Scientist: The target is a DUF1508 domain-containing protein from Micrococcaceae, possibly just one domain of it: MAGLFELFVDAQSQFRFRLLDDRGTVMAVSSGFDDKLTAVAGIDAVRECAGTGLVTDLSDPTPDADGTDLSDAPNDGLRHRS
The starting antibody Fv is: VH: QVQLQQPGTDLVKPGASVKLSCKASGYTFTSDAMHWVKQRPGQGLEWIGNINENKRLLNQNEKFKNKATLTVDKSSSTAYMHLSSLTSEDSAVYYCAIIGKDFMYWGQGTTLTVSS VL: DIVMTQSQKFMSTSVGDRVSVTCKASQNVGDEVAWYQQKPGQSPKALIYSASNRYSGVPDRFTGSGSGTDFTLTISDVQSEDLTEYFCEQLLEAPFTFGGGTKLEIK

Folding the sequences together gives this model.
């Protein structure tokens, strides 16, 4: 399924893009760019990051303080908070 | 201090055209767009379009595509909106506005009356 | 077109009260919402930009909040001069659209 990037101009004459899914639903909207070329470069950056990006889950509740924590690795990309 | 100066009133006949002006003082037309907004008596505000001369951008509400033509004369710091084929539906207050990121200036509005 | 809905056309309040005016966008507009005050016979006066930032000279009692589709203008310690009409506008995508307005009235 293919999404669509659309370029448009906001009220401050800034160029923006949005990502639409295959049903036409707006998934994301960019910040403003001073010109079209910079906005297109932003689209390319999103396409690159989406293909290679990592997911970090910051929504997780803190682990129980009971001491049976099996995720004791210091380099885990996911963080647990109280 | 930025000011947008608009004539207070204009009375025109149906079928005629009118050119509304918006003169900016204390402001140089640079990176910001000049917007035009319509307000009919007892009704809300309706965006007509904007023009950014320096970026060569012109955007218009499709509703006004064949009604309004926006221009800027940079030498006189004056924006214009030409309204054609006037009907009673065009009777309204018309505002110009400059919309920046963290500033905004409005003219006092021109009251246009289209009456036979 | 993005529709901006102010569900309350009129709201009753008293001087000194706290009142909240709401605005809902028909699709995600990020934070690109402005709030305006308009007194009879006057042009709109801009209060809030980018959903939550006051324009220069706007009193601290005016606070904007929200993002995405749901936006609120809150007036704390309402003054008599605040009993007038308020509009939201989305500034993300043309045609830039206004809410229908909310008039604050004395209780």
């Amino acid at each position: 399924m293919a999404g669509l990037f659309e370029l448009f101009v906001d009220a401050q004459s800034q160029f923006r893009f949005r990502l639409l899914d295959d049903r036409g639903t707006v998934m994301a909207v960019s910040s403003g760019f001073d010109d079209k070329l910079t906005a297109v470069a932003g689209i390319d950056a999103v396409r690159e990051c989406a293909g290679t990006g990592l997911v970090t889950d910051l929504s997780d509740p803190t682990p129980d303080a009971d001491g049976t924590d099996l995720s004791d690795a210091p380099n885990d990309g996911l963080r647990h908070r109280s | 201090q930025v000011q947008l100066q608009q004539p207070g009133t204009d009375l025109v006949k149906p079928g005629a055209s009118v050119k509304l002006s918006c003169k900016a003082s204390g402001y140089t037309f640079t990176s910001d767009a000049m917007h035009w907004v319509k307000q009919r008596p007892g009704q809300g505000l309706e965006w007509i379009g904007n023009i950014n001369e320096n970026k060569r951008l012109l955007n218009q509400n499709e509703k006004f595509k064949n009604k309004a033509t926006l221009t800027v004369d940079k030498s006189s710091s004056t924006a214009y909106m030409h309204l054609s084929s006037l009907t009673s539906e065009d009777s309204a207050v018309y505002y110009c506005a400059i919309i920046g990121k963290d500033f905004m200036y409005w003219g006092q509005g021109t009251t246009l009356t289209v009456s036979s | 077109d993005i529709v901006m809905t102010q569900s309350q056309k009129f709201m009753s309040t008293s001087v000194g009260d706290r009142v909240s005016v709401t605005c809902k966008a028909s699709q995600n507009v990020g934070d690109e919402v402005a709030w305006y005050q308009q007194k009879p016979g006057q042009s709109p006066k801009a209060l809030i930009y980018s959903a939550s930032n006051r324009y220069s000279g706007v009193p601290d009692r005016f606070t904007g909040s929200g993002s995405g589709t749901d936006f609120t203008l809150t007036i704390s310690d309402v003054q008599s001069e605040d009993l007038t009409e308020y509009f939201c506008e989305q500034l993300l995508e043309a045609p830039f659209t206004f809410g229908g307005g909310t008039k604050l009235e004395i209780k």
Where do they meet?

Colleague: Around the target's A11–Q12 loop and neighboring strands. HC and LC denote the antibody's heavy and light chains, each numbered sequentially. HC H35, LC L91 and LC F96 surround target A11, while LC E32 and E93 form salt bridges with target R16 and R18, respectively. Every structure and outcome here is a prediction, and nothing is measured.

Scientist: With that design as the baseline, what does LC L91M do?

Colleague: It ranks about the same, so leucine stays. Both residues rest against target A11 and share a backbone hydrogen bond with it. Methionine, similarly large and hydrophobic, seems to fill the same role.

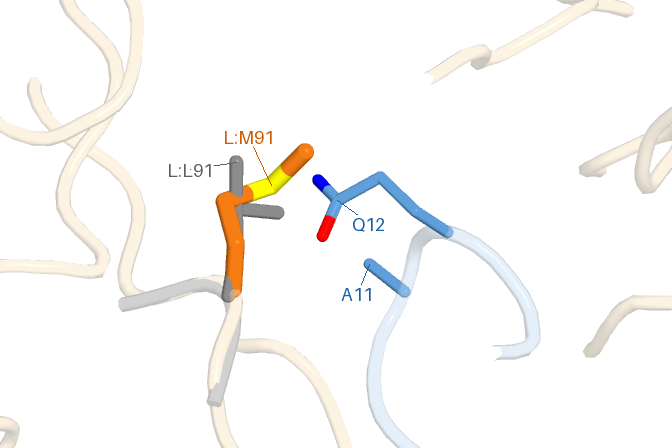
LC L91M near target A11 and Q12, with the old side chain gray, the new one orange and target residues blue. Each close-up shows one of several predicted models, with close polar atoms joined by dashes; some don't hold up in repeat predictions, and the text doesn't count them.

Scientist: And LC L91V?

Colleague: That candidate scores below the baseline. Valine keeps the same contacts with target A11, so they don't explain the drop. Its shorter shape, branching close to the backbone, may fit less well.

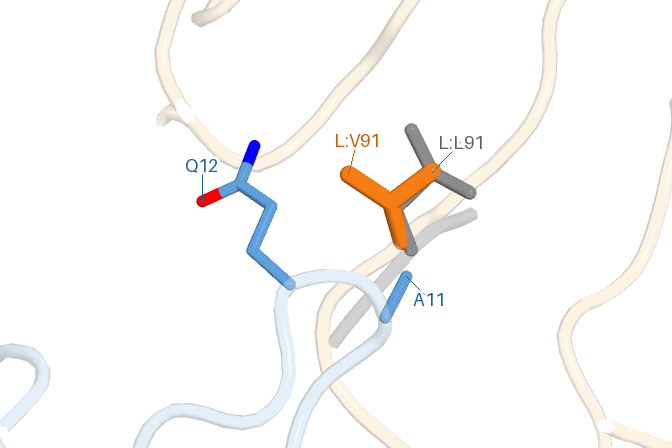
LC L91V beside target A11 and Q12.

Scientist: What about HC N50K?

Colleague: The calculation strongly disfavors it. Asparagine only grazes target A11, and with lysine no reliable binding arrangement emerges. A long, charged side chain may be hard to bury here.

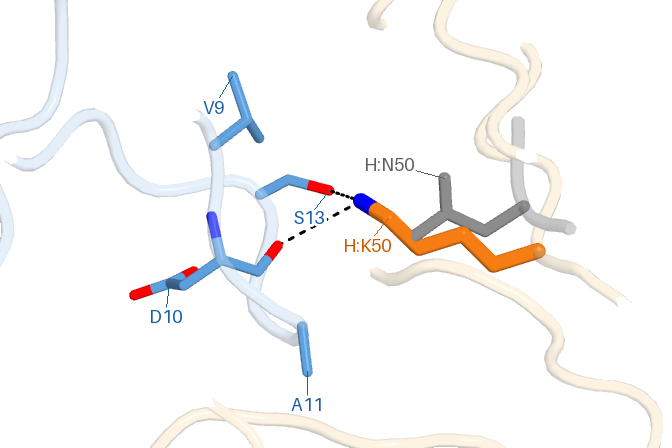
HC N50K with target V9, D10, A11 and S13.

Scientist: How does HC G100S fare?

Colleague: It comes out level, and glycine stays. Either residue just brushes target Q12, so the hydroxyl appears to add little.

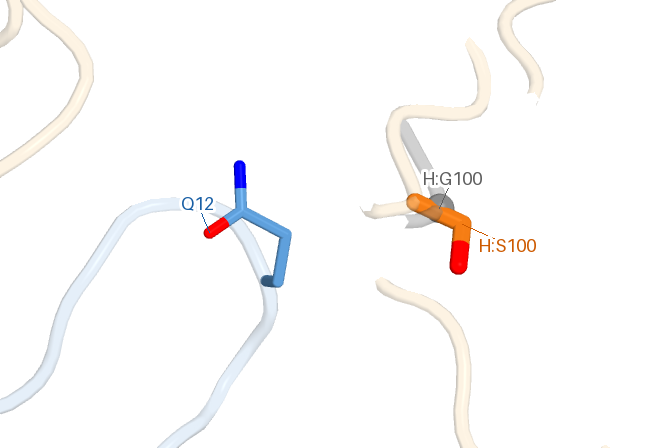
HC G100S near target Q12.

Scientist: Suppose HC G100E is paired with LC F96L?

Colleague: The pair is expected to hurt. Glutamate loses the light touch on target Q12. Where phenylalanine lies against target D10 and A11, leucine hardly reaches A11. The antibody shifts, gaining hydrogen bonds from LC N28 and L92 but losing those from HC H35 to target A11 and HC N52 to target S13. Either change could be responsible.

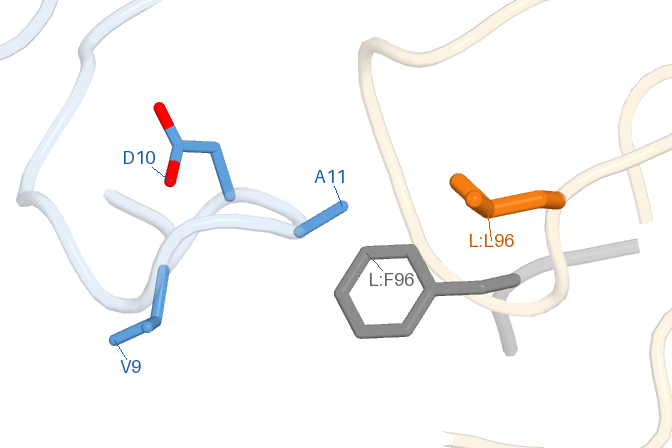
LC F96L with target V9, D10 and A11.

Scientist: What happens with HC L57Q?

Colleague: The ranking hardly moves, so leucine remains. It contacts target S13 and F15, whereas glutamine leaves F15 and adds a hydrogen bond to S13. HC K55 also loses its bond to the backbone of target D34. The gains and losses may cancel.

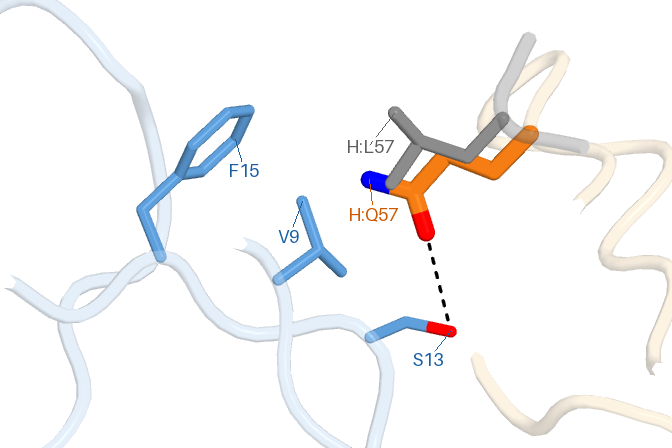
HC L57Q near target V9, S13 and F15.

Scientist: And HC N50M together with LC N28T?

Colleague: This candidate ranks better and becomes the baseline. Methionine settles against target V9 and A11, where asparagine hardly makes contact. Threonine reaches target V26 from a previously disengaged position, and LC A94 gains a backbone hydrogen bond with target V9. Covering those hydrophobic side chains plausibly helps, though the credit can't be divided between the changes.

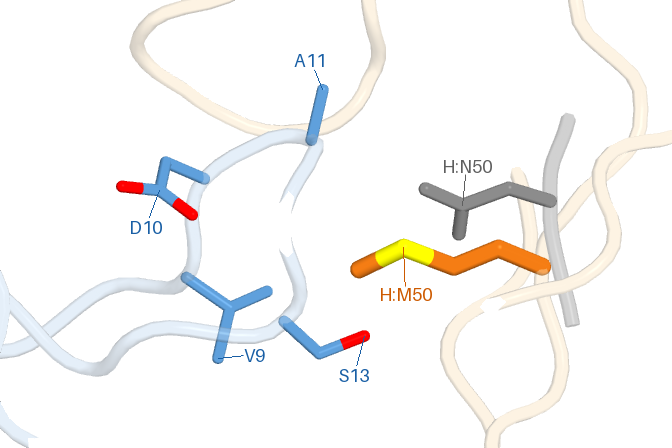
HC N50M with target V9, D10, A11 and S13.

Scientist: What comes of HC A33S with LC F96W?

Colleague: The calculation has no clear preference, and neither is kept. Alanine only skims target S13, while serine hydrogen-bonds to it and to the A11 backbone. Tryptophan preserves the ring's contact with target D10 and A11. HC K101 gains a salt bridge with target D34, but LC E32 approaches the like-charged target D10, and HC M50 and LC T28 lose their hydrophobic contacts. It looks like an even trade.

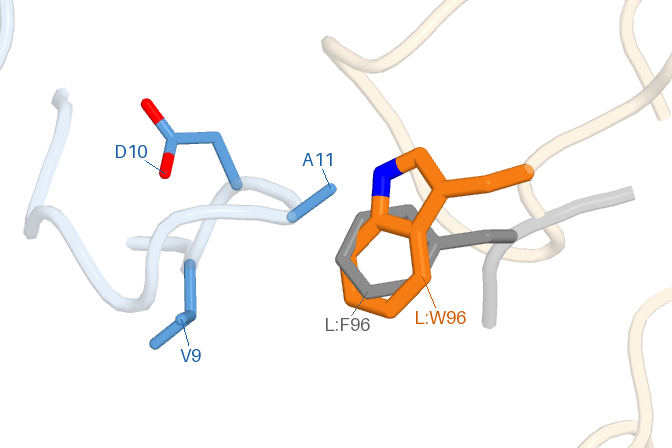
LC F96W beside target V9, D10 and A11.

Scientist: And HC A33K with LC F96I?

Colleague: That scores far below the baseline, with no trustworthy placement on the target. Lysine might crowd the space near target S13, or isoleucine might replace the ring poorly, but the pair can't tell us which.

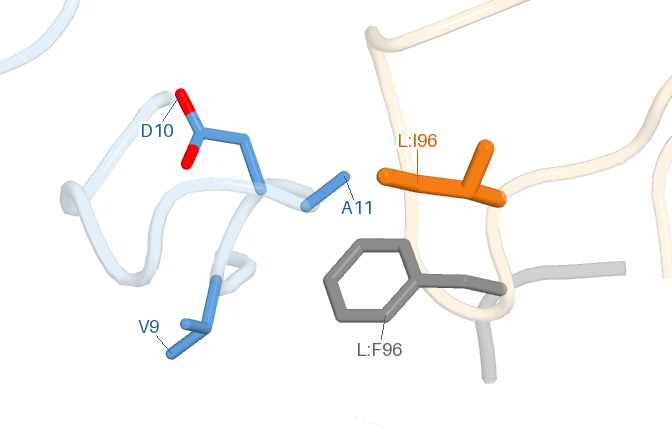
LC F96I with target V9, D10 and A11.

Scientist: How about LC G30V?

Colleague: It is favored by the calculation and joins the baseline. Glycine has no consistent contact, whereas valine sits against target V29. As this is a lone change, covering that hydrophobic strand residue is the likely benefit.

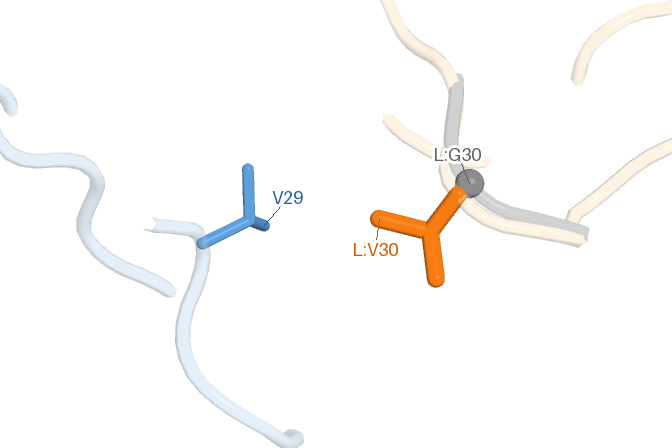
LC G30V beside target V29.

Scientist: What do LC A94G and LC F96V do together?

Colleague: They rank much worse. Position 94 loses its backbone hydrogen bond with target V9, valine leaves target D10 and scarcely meets A11, and HC M50 comes away from V9. Glycine could still form that bond in principle, so a looser loop or the missing ring may be the cause.

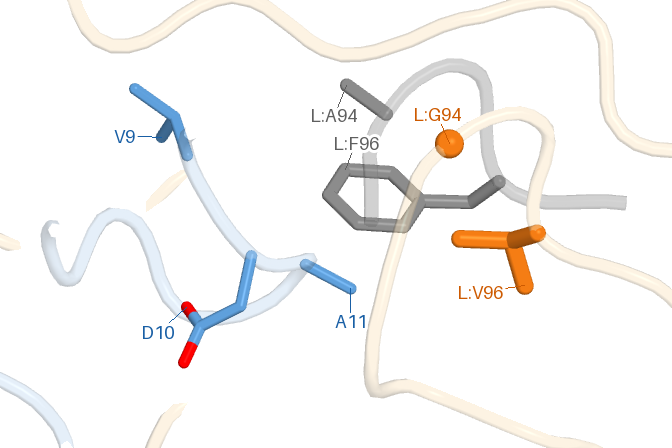
LC F96V and LC A94G with target V9, D10 and A11.

Scientist: And LC Q27M with LC V30T?

Colleague: These are expected to help, and both enter the baseline. Glutamine only brushes target R18, while methionine lies against it, perhaps using the nonpolar stretch of arginine's side chain. Threonine, shaped much like valine, keeps the contact with target V29. The new contact is suggestive, but neither change is tested alone.

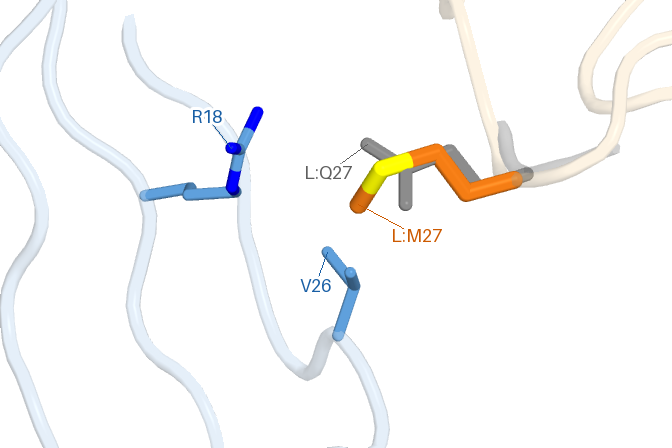
LC Q27M near target R18 and V26.

Scientist: What about LC T28S plus LC L92G?

Colleague: The pair is heavily disfavored. Serine lacks threonine's methyl group and loses target V26. Leucine spans target F8, R16 and V29, whereas glycine makes only glancing contact around F8, V9 and D10. The HC picks up contacts, but they apparently can't make up for the uncovered surface.

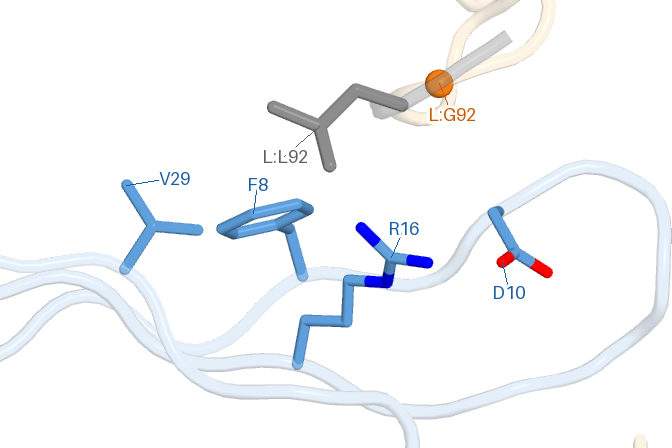
LC L92G with target F8, D10, R16 and V29.

Scientist: Where does HC L57N land?

Colleague: About even with the baseline, so it isn't adopted. Asparagine trades leucine's snug contact with target S13 and F15 for a hydrogen bond to S13. HC N52 and K55 lose bonds to target S13 and D34, respectively, while other HC residues gain contacts. As with glutamine, a polar residue seems tolerated.

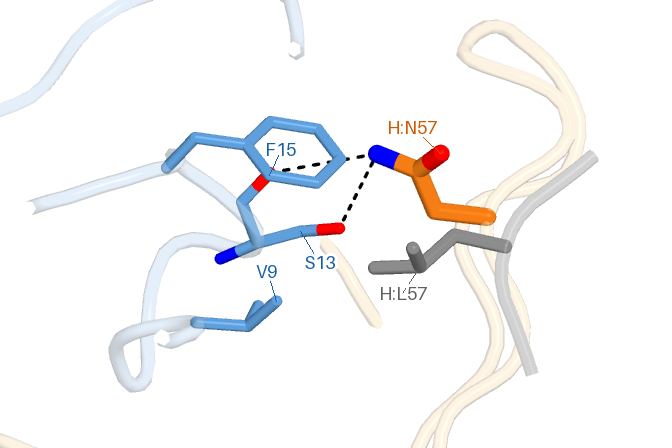
HC L57N near target V9, S13 and F15.

Scientist: And LC L91A?

Colleague: It ranks worse. The backbone hydrogen bond with target A11 survives, but leucine's side-chain contact goes, as does a bond from the HC G100 backbone to target Q12. With the methionine and valine results, this suggests the position needs a longer hydrophobic side chain.

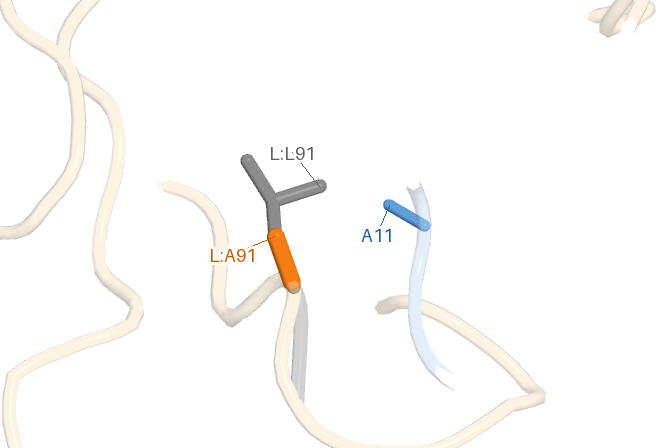
LC L91A beside target A11.

Scientist: What does HC K55S do?

Colleague: It scores much like the baseline, and lysine stays. Lysine's hydrogen bonds to the backbone of target S13 and D34 vanish, and serine finds no lasting partner. Those bonds may be worth little, or new contacts from HC M50 and I99 may compensate.

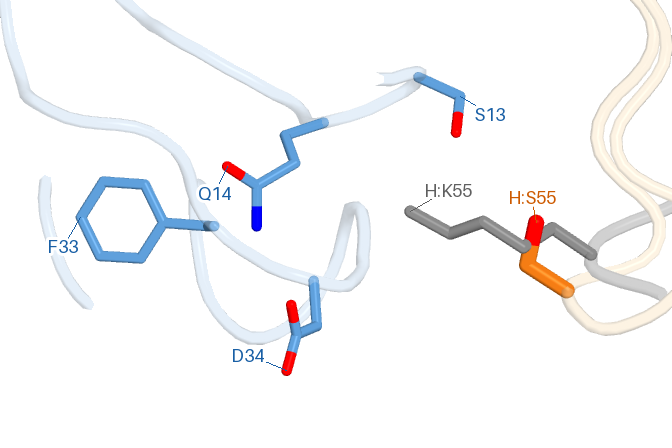
HC K55S with target S13, Q14, F33 and D34.

Scientist: And HC I99Y with LC F96Y?

Colleague: The calculation disfavors them. The HC tyrosine presses against target A11, which isoleucine only grazes. The LC tyrosine keeps the ring's contacts and adds hydrogen bonds to the backbone of target V9, D10 and A11. However, HC M50 loses target V9, HC N52 loosens against S13, and HC G100 loses its bond to Q12. The added bulk may displace these neighbors, though neither tyrosine can be singled out.

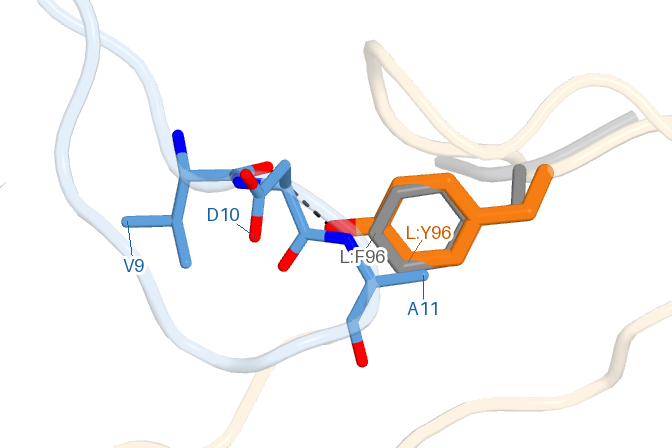
LC F96Y with target V9, D10 and A11.

Scientist: Which design ranks best overall?

Colleague: The one carrying HC N50M with LC Q27M, N28T and G30T, the last reached by way of valine. It scores far above the start, and its interface is predicted with confidence.
Its sequence is: VH: QVQLQQPGTDLVKPGASVKLSCKASGYTFTSDAMHWVKQRPGQGLEWIGMINENKRLLNQNEKFKNKATLTVDKSSSTAYMHLSSLTSEDSAVYYCAIIGKDFMYWGQGTTLTVSS VL: DIVMTQSQKFMSTSVGDRVSVTCKASMTVTDEVAWYQQKPGQSPKALIYSASNRYSGVPDRFTGSGSGTDFTLTISDVQSEDLTEYFCEQLLEAPFTFGGGTKLEIK

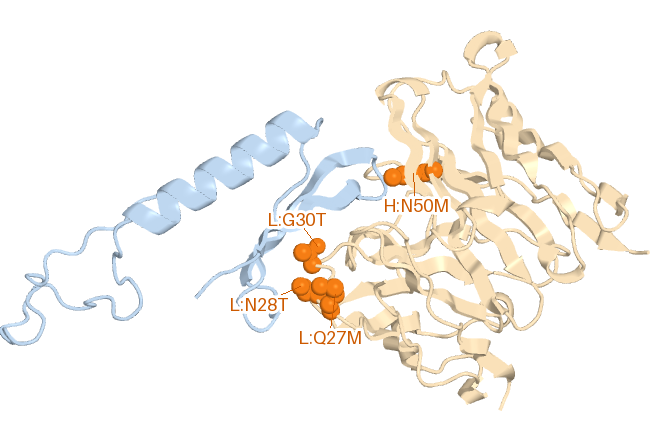
The final complex, with the target pale blue, the antibody pale orange and side chains that differ from the start as orange spheres.

Scientist: So what does this target want from a binder?

Colleague: The predictions favor a close fit around target A11, with leucine or methionine at LC 91, phenylalanine or possibly tryptophan at LC 96, and HC H35 bonding to the target backbone. Beside that, the best design has hydrophobic HC M50 against target V9 and LC A94 bonding to that residue's backbone.

Along the strands, they favor nonpolar contact, with LC L92 over target F8, R16 and V29, and valine or threonine at LC 30. LC M27 and T28 extend that coverage to target R18 and V26, though each is supported only as part of a pair. The salt bridges from LC E32 and E93 and the bond from HC N52 to target S13 remain in the best design, but those residues are never varied. HC 55, 57 and 100 tolerate certain polar replacements without benefit.

The predictions argue against lysine at HC 50 and short side chains at LC 91. From paired changes, they also caution against lysine at HC 33, glycine at LC 92 or 94, and losing the ring at LC 96. Extra hydrogen bonds bring no predicted gain in these candidates when existing contacts are lost along the way.